Nanobody design against a bacterial peroxiredoxin

The target is a bacterial peroxiredoxin: MILGILVNSDKHLDDIVGLVKAAKDAGHGVKMFAMDDGTLLMEEICKQVGDGAEVAYCNHSAEPRGVKDVEGATSGSQYQNAVMVHDSDKVVVF

The starting nanobody, numbered sequentially along its chain: QVQLVESGGGSVQAGGSLRLSCVASGDTFSRYTVGWFRQAPGKEREGVAALGSGGGSTYYADSVKGRFTVSLDNAKNTVYLQMNSLKPEDTALYYCAAAPPFLLGYLNPGEYDYWGQGTQVTVSA

The two are predicted to dock like this:
């Protein structure tokens, strides 16, 4: 099973990290895409989850928010969101 | 750019096991989708297993599910393919390949940019 996570706000860091870790412990794949204020969480999410998820973020959202060059994540666009939705069995939004 | 070197191939009898290794240089595997492919003589190259960037997802061909396991060791910058319960039809030249993250076809060789030279696996009846 692949779990997709769309991160749209900056309010749910602990829940997102907890969900990723729980999904990996259960043997599920995880894909994540961040946009809008969710891009503000990218550095901390990638730091805390490490090798837990395949992660991308919307560069259009990130750039005005001062977010760039996040280690462990792909700077992208709605294309990566579409790939995540295409491959995921379930998608959860934060 | 990344360069890939496979190892661990060899000859085994049916029912045996092998572990293939793919070591990357020039960049880290965590930034790439990594795939294992195989090609038997006279056949097209086919996807066997793949690992999404960061190790976040795994993909397997139906013919190898439950028998093969792909994994990543970031500290050694190495991806492994553990092959158990080998069958004669698994005989092929096995390749490691790398691509950008977020592919539409993780087992499609056309999605992959960087390739190793391959390691031979031979399974006798």
């Amino acid at each position: 099973m692949i779990l997709g996570i769309l991160v749209n706000s900056d309010k749910h860091l602990d829940d997102i990290v907890g969900l990723v870790k729980a999904a990996k412990d259960a043997g599920h794949g995880v894909k994540m895409f961040a946009m809008d204020d969710g891009t503000l969480l990218m550095e901390e999410i990638c730091k805390q989850v490490g090798d837990g998820a395949e992660v991308a973020y919307c560069n259009h959202s990130a750039e005005p928010r001062g977010v760039k060059d996040v280690e462990g994540a792909t700077s992208g666009s709605q294309y990566q969101n579409a790939v995540m939705v295409h491959d995921s069995d379930k998608v959860v939004v934060f | 750019q990344v360069q890939l070197v496979e190892s661990g191939g060899g000859s085994v009898q049916a029912g045996g096991s092998l572990r293939l290794s793919c070591v990357a240089s020039g960049d880290t595997f965590s930034r790439y989708t990594v795939g294992w492919f195989r090609q038997a003589p006279g056949k097209e190259r086919e996807g066997v297993a793949a690992l999404g960037s960061g190790g976040g997802s795994t993909y397997y061909a139906d013919s190898v599910k439950g028998r093969f396991t792909v994994s990543l060791d970031n500290a050694k910058n190495t991806v492994y393919l553990q092959m158990n319960s080998l069958k004669p039809e698994d005989t092929a030249l096995y390749y490691c390949a790398a691509a950008p993250p977020f592919l539409l076809g993780y087992l499609n060789p056309g999605e992959y940019d960087y390739w190793g030279q391959g390691t031979q696996v031979t399974v006798s009846a």

Nothing here rests on measured binding; every structure and outcome is a prediction.

Step 1 changes the nanobody's phenylalanine 102 to tryptophan and tyrosine 106 to phenylalanine, both in CDR3. Phe102 packs against target Glu54, Val55, Ala56, Gln80 and Val83 and makes a backbone hydrogen bond to Glu54, while Tyr106 hydrogen-bonds to target Lys31 and Glu54. Predicted affinity falls sharply, and no reliable complex emerges. The larger indole may fit poorly, but its effect cannot be separated from the loss of the hydroxyl.

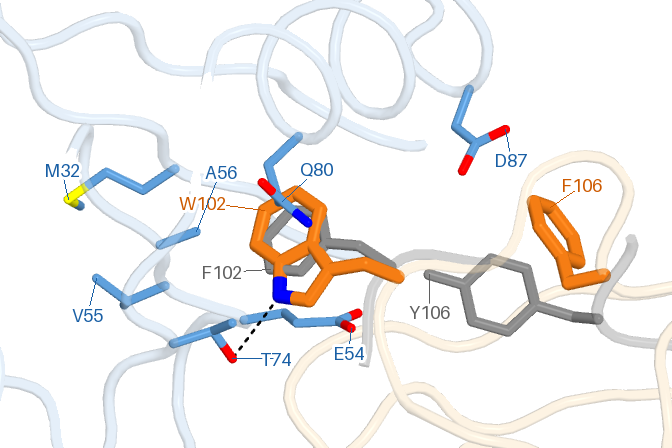
Phenylalanine 102 to tryptophan and tyrosine 106 to phenylalanine near target Glu54 and Gln80, with old side chains gray, new ones orange and target residues blue. Each close-up shows one of several predicted models, with close polar atoms joined by dashes; the text counts only contacts that most of the models share.

Step 2 changes serine 57 to leucine in CDR2, where the serine grazes target Ile2, Gly29, Lys31 and Glu54. The variant ranks lower. Leucine packs on Ile2, Gly29 and Lys31, but the nanobody loses Gly56's backbone bond to Val30, Tyr59's packing on Ile2 and framework Asn74's bond to Asp51. The longer side chain may displace the loop.

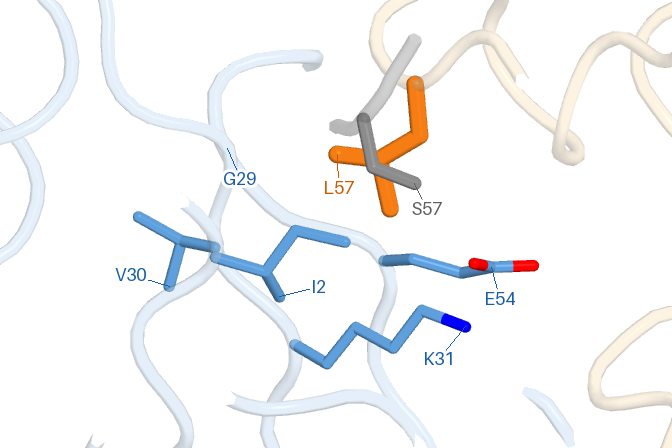
Serine 57 to leucine, with target Ile2, Gly29 and Lys31.

Step 3 combines glycine 52 to alanine, proline 101 to leucine and phenylalanine 102 to arginine. Gly52 and Pro101 brush target Glu54, Pro101 also brushes Thr74, and Phe102 is closely packed. The result ranks far lower, without a credible pose. Placing a charge against the target's valines could be costly, though no substitution is isolated.

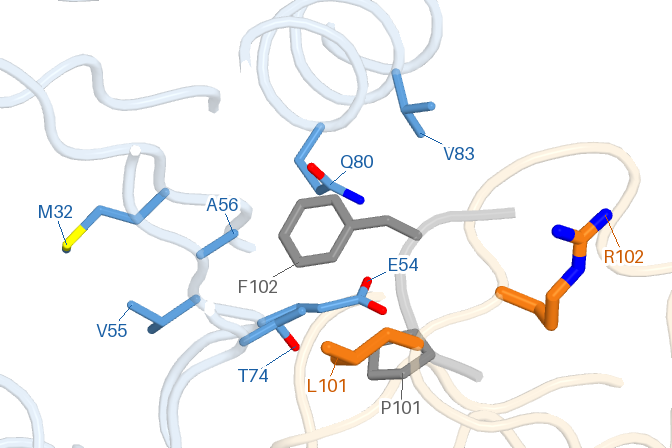
Phenylalanine 102 to arginine and proline 101 to leucine, overlaid on the earlier pose near target Val55, Thr74 and Val83.

Step 4 changes glycine 56 to valine, serine 57 to proline and tyrosine 106 to proline. Gly56 bonds to the backbone of target Val30, Ser57 makes only light contact, and Tyr106 bonds to Lys31 and Glu54. This combination outperforms in silico and becomes the running best. Val56 packs on target Gly52 and Ala53, and Pro57 on Ile2, Gly29 and Lys31. Pro106 has no lasting contact, and Asn74 lets go of Asp51. Proline may supply compact packing while stiffening CDR2, but the credit is shared. Tyr106's bonds appear dispensable here.

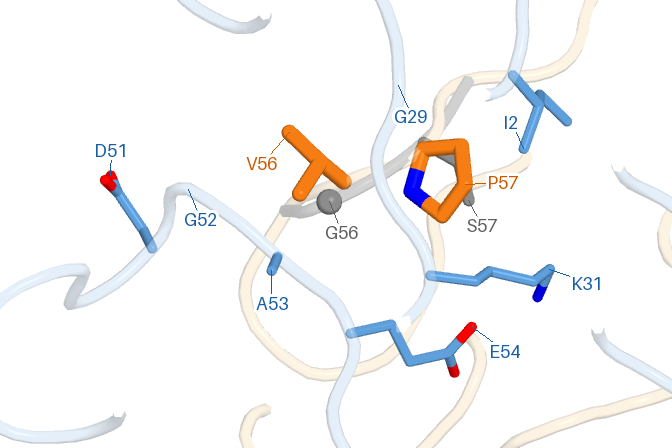
Glycine 56 to valine and serine 57 to proline, with target Ile2, Lys31, Gly52 and Ala53.

Step 5 changes serine 53 to proline, tyrosine 59 to glutamine and leucine 103 to valine. Ser53 hydrogen-bonds to target Glu54, Tyr59 packs on Ile2 and bonds to Lys31, and Leu103 skims Val83 and Asp87. Predicted affinity falls steeply, leaving the binding mode uncertain. Proline cannot donate hydrogen bonds and glutamine lacks tyrosine's ring; either could matter.

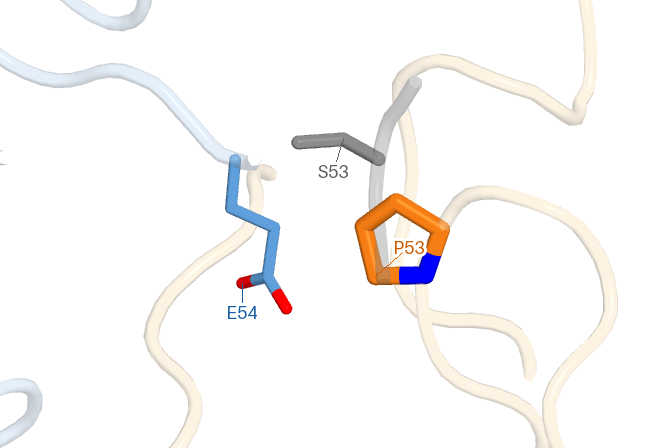
Serine 53 to proline, beside target Glu54.

Step 6 changes phenylalanine 29 to leucine in CDR1 and asparagine 108 to lysine in CDR3. Neither original residue touches the target consistently. The pair is computed to be strongly unfavorable, with no dependable pose. Contacts do not explain this; the residues may support the loops' shapes.

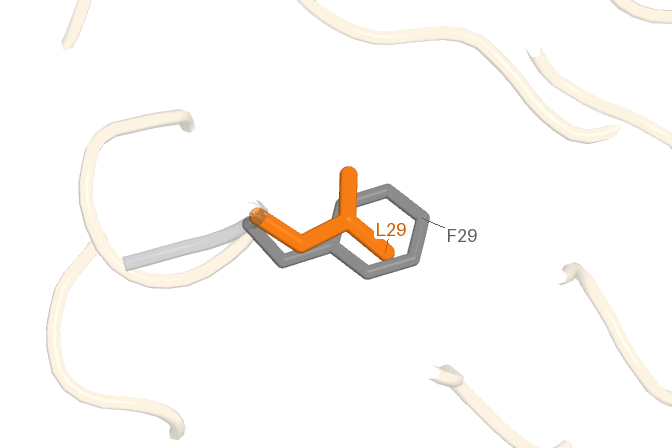
Phenylalanine 29 to leucine, overlaid on the earlier pose, with no target residue close enough to draw.

Step 7 changes valine 56, which packs on target Gly52 and Ala53, to serine. Predicted affinity rises, and the serine is carried forward. It hydrogen-bonds to the backbone of target Val30 and pairs backbone to backbone with Glu54, while nanobody Ser53 gains packing on Glu54. A small, unbranched residue probably lets CDR2 settle closer to these strands.

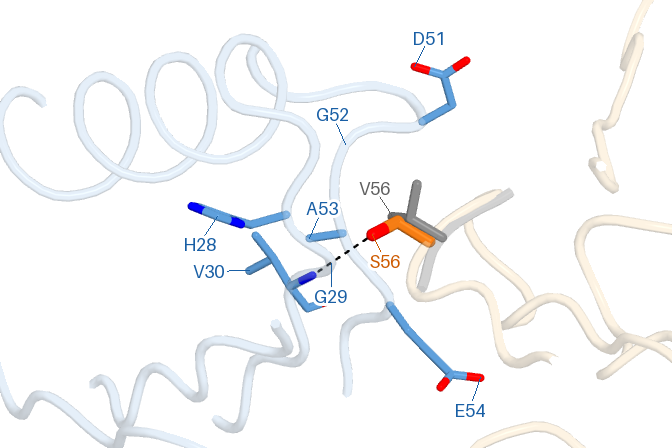
Valine 56 to serine, with target Val30, Gly52, Ala53 and Glu54.

Step 8 combines proline 57 to aspartate, phenylalanine 102 to tryptophan and leucine 103 to glutamine. Pro57 rests on target Ile2, Gly29 and Lys31, Phe102 lies between the Glu54 strand and Val83 helix, and Leu103 is peripheral. The variant underperforms badly in silico and cannot be placed reliably. Disturbing both packing sites at once is a plausible cause.

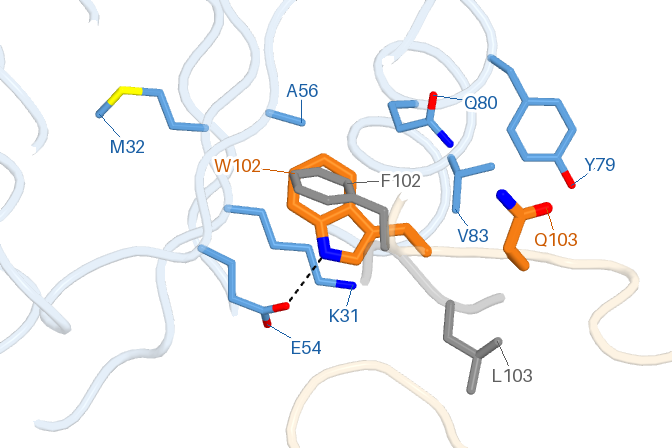
Phenylalanine 102 to tryptophan and leucine 103 to glutamine, near target Glu54, Gln80 and Val83.

Step 9 changes glycine 52 to alanine and serine 56 to glycine. Gly52 just reaches target Glu54, and Ser56 bonds to Val30 and Glu54. The pair ranks higher and becomes the running best. Ala52 packs on Glu54, while Gly56 keeps only faint contacts. Nanobody Gly54 gains a backbone bond to target Ala53, and Asn74 regains Asp51. Better seating of the whole loop may outweigh the serine's lost bonds, although neither substitution is tested alone.

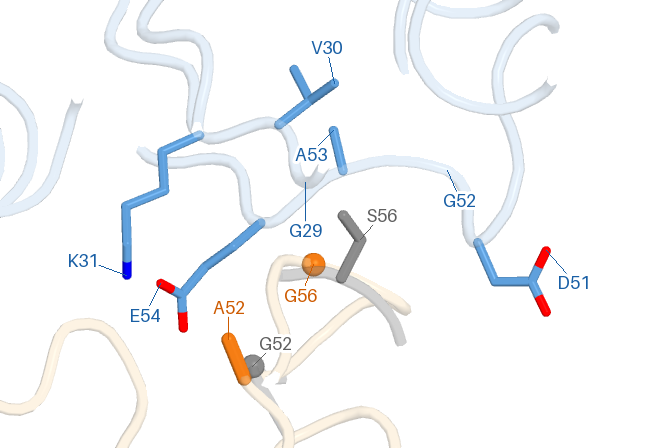
Serine 56 to glycine and glycine 52 to alanine, with target Val30, Ala53 and Glu54.

Step 10 changes alanine 52 to histidine, glycine 54 to leucine and phenylalanine 102 to leucine. Ala52 and Phe102 both pack on target Glu54, and Gly54 bonds to the backbone of target Gly52 and Ala53. Predicted affinity falls heavily, and the pose is unresolved. Crowding in CDR2 and loss of the aromatic ring are both possible reasons.

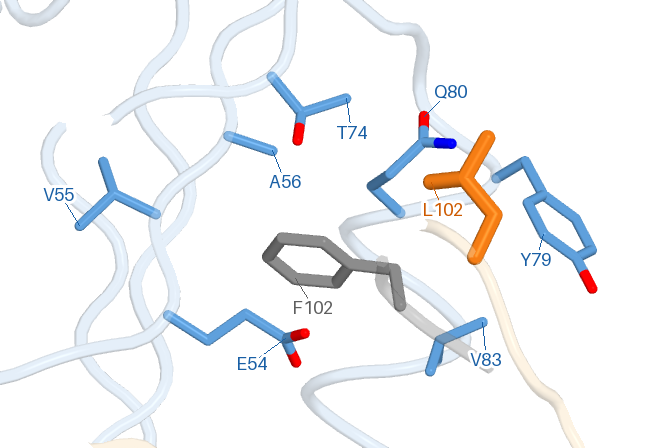
Phenylalanine 102 to leucine, overlaid on the earlier pose near target Val55, Gln80 and Val83.

Step 11 pairs serine 53 to asparagine with phenylalanine 102 to leucine. Both original residues pack on and hydrogen-bond to target Glu54. The design ranks much lower, with no trustworthy complex. Keeping one position polar and the other hydrophobic is not enough, suggesting that shape matters in at least one.

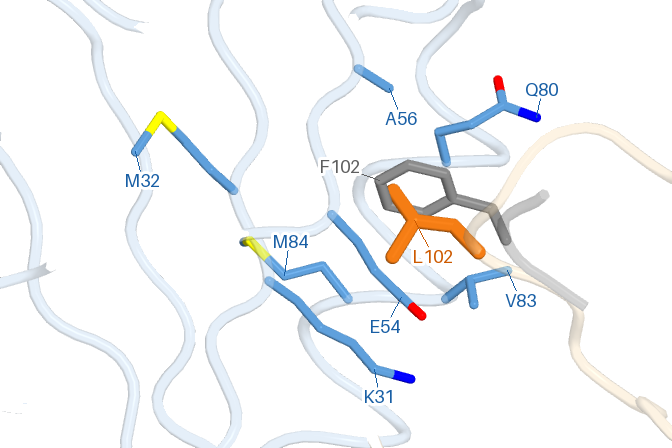
Phenylalanine 102 to leucine, with target Glu54, Ala56 and Val83.

Step 12 changes tyrosine 59 to tryptophan, leucine 103 to lysine and leucine 104 to isoleucine. Tyr59 packs on target Ile2 and bonds to Lys31 and Asp87, Leu103 grazes Val83 and Asp87, and Leu104 packs on His86. The set is computed to be highly unfavorable and yields no clear pose. Losing the tyrosine hydroxyl may contribute.

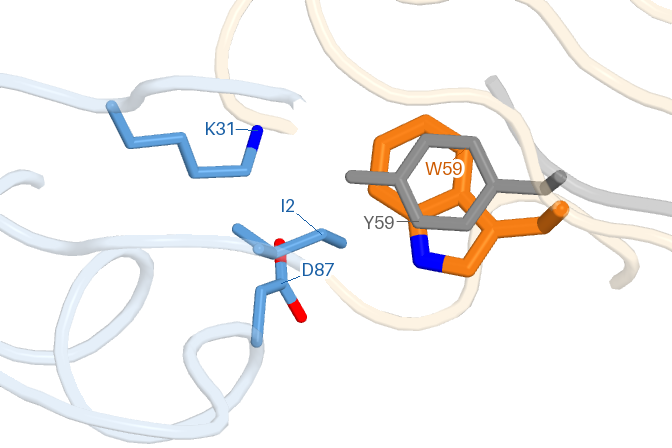
Tyrosine 59 to tryptophan, with target Ile2, Lys31 and Asp87.

Step 13 changes serine 53 to lysine, proline 57 to arginine and leucine 104 to phenylalanine. The original residues engage target Glu54, the patch around Ile2 and Lys31, and His86, respectively. Predicted affinity falls a long way, and placement is uncertain. All the replacements are larger and may crowd the interface, whatever attraction lysine has for Glu54.

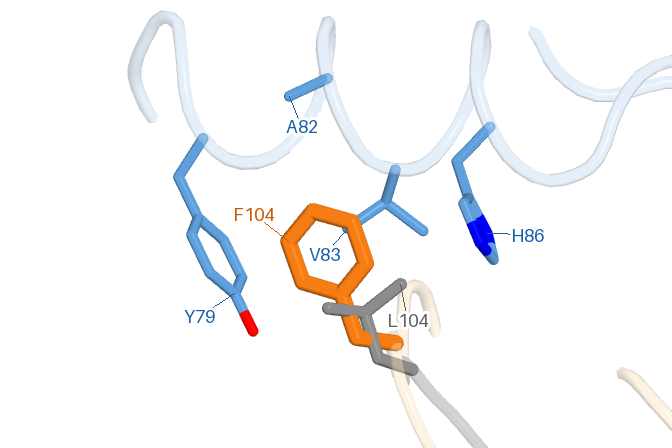
Leucine 104 to phenylalanine, near target Val83 and His86.

Step 14 changes only serine 53, which bonds to and packs on target Glu54, to phenylalanine. It ranks far below the running best, without a convincing pose. The likely cost is replacing a small hydrogen-bond donor beside a carboxylate with a bulky nonpolar ring.

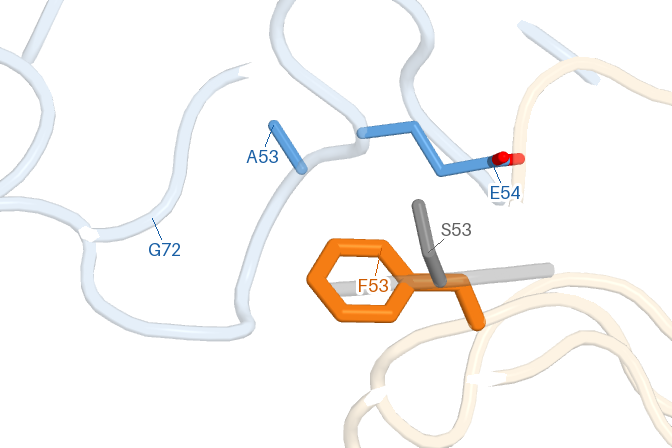
Serine 53 to phenylalanine, with target Ala53, Glu54 and Gly72.

Step 15 combines threonine 33 to alanine, glycine 54 to tryptophan and proline 57 to glutamine. Thr33, in CDR1, brushes target Glu54, Gly54 bonds to the backbone of Gly52 and Ala53, and Pro57 packs on Ile2 and Gly29 through Lys31. The variant underperforms severely in silico, with no settled pose. Either CDR2 change could distort that loop.

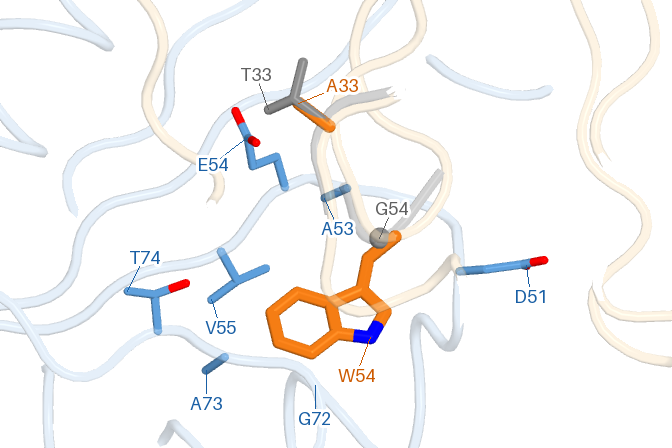
Glycine 54 to tryptophan and threonine 33 to alanine, overlaid on the earlier pose near target Asp51, Ala53 and Glu54.

Step 16 changes glycine 54 to aspartate, phenylalanine 102 to methionine and leucine 103 to phenylalanine. Gly54 pairs with the target backbone, Phe102 spans strand and helix, and Leu103 skims Val83 and Asp87. Predicted affinity falls markedly, and no reliable arrangement is found. Aspartate may be repelled by target Asp51 and Glu54, and methionine lacks a flat packing face.

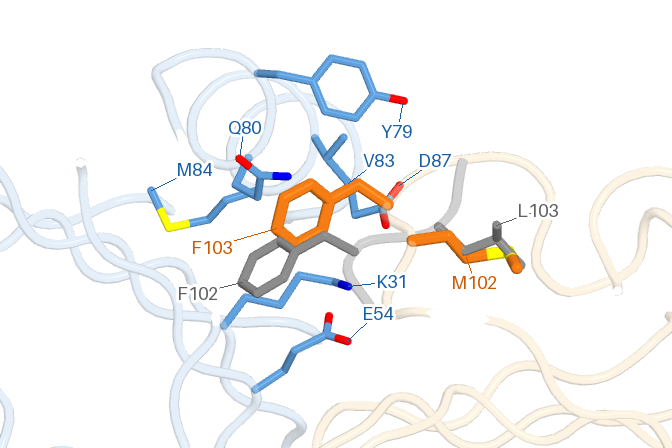
Phenylalanine 102 to methionine and leucine 103 to phenylalanine, overlaid on the earlier pose near target Gln80, Val83 and Asp87.

Step 17 returns proline 57, packed on target Ile2, Gly29, Val30 and Lys31, to serine. The reversion is computed to be very unfavorable. Serine packs only on Ile2, and the nanobody also loses Ser53's bonds to Glu54 and Gly54's bond to Ala53. This suggests that proline both covers its patch and holds the neighboring residues in position.

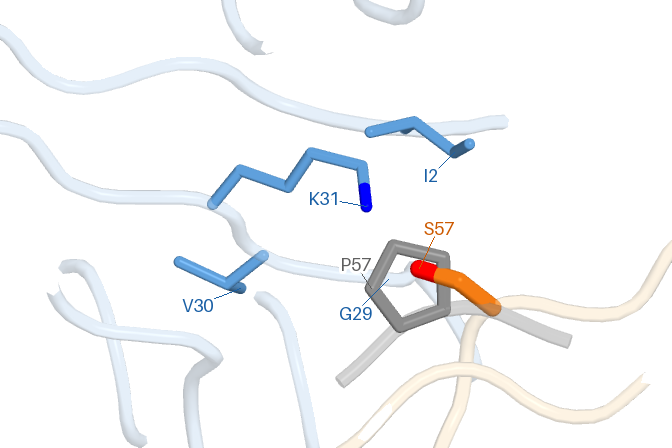
Proline 57 to serine, with target Ile2, Gly29, Val30 and Lys31.

Step 18 changes serine 53 to methionine and glycine 54 to asparagine. Ser53 bonds to target Glu54, and Gly54 to the backbone of Gly52 and Ala53. The pair ranks lower. Met53 packs on target Glu54, Ala73 and Thr74, and Asn54 bonds to the backbone of Gly50, Gly52 and Ala53. These gains apparently do not repay the lost bonds from Ser53 to Glu54 and from Tyr59 to Asp87.

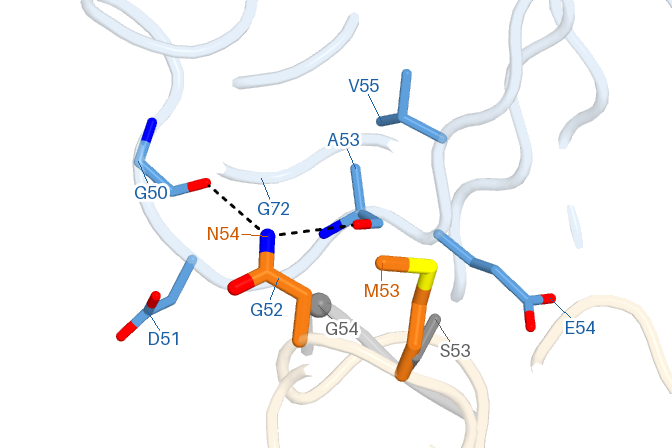
Glycine 54 to asparagine and serine 53 to methionine, with target Gly50, Gly52, Ala53 and Glu54.

Step 19 changes phenylalanine 102, packed against target Glu54, Val55, Ala56, Gln80 and Val83, to asparagine. Predicted affinity falls drastically, with no credible pose. A short polar amide probably cannot replace the ring's broad nonpolar surface.

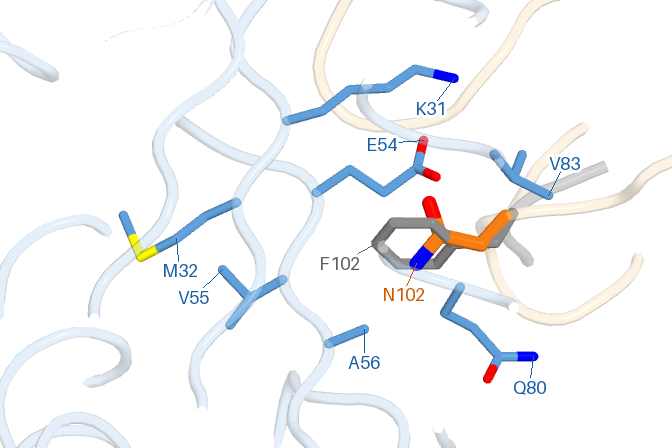
Phenylalanine 102 to asparagine, with target Val55, Ala56, Gln80 and Val83.

The best design overall comes from step 9. It carries Ala52, Pro57 and Pro106, ranks far above the start and has a confidently predicted interface: QVQLVESGGGSVQAGGSLRLSCVASGDTFSRYTVGWFRQAPGKEREGVAALASGGGPTYYADSVKGRFTVSLDNAKNTVYLQMNSLKPEDTALYYCAAAPPFLLGPLNPGEYDYWGQGTQVTVSA

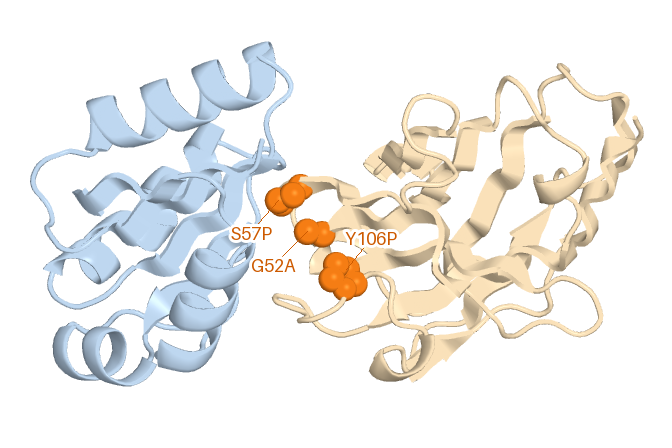
The final complex, with the target pale blue, the nanobody pale orange and side chains that differ from the start as orange spheres.

The predictions favor a nanobody that surrounds target Glu54, with a small hydrogen-bond donor at Ser53, a methyl group at Ala52 and an aromatic ring at Phe102 reaching across to the Val83 helix. Every variant replacing Ser53 or Phe102 ranks lower, though most carry other changes too. They also favor a compact CDR2, with rigid Pro57 over target Ile2 and Gly29 through Lys31, Gly54 against the target backbone, and glycine or serine at 56.

Supporting contacts, less cleanly tested, come from nanobody Tyr59 with target Ile2, Lys31 and Asp87, Asn74 with Asp51, Pro101 with Thr74, and Leu104 with His86. Position 106 need not touch the target. The predictions argue against bulk at 53, leucine or serine at 57, a small polar residue at 102, and new local contacts gained at the expense of CDR2's hydrogen bonds to Glu54.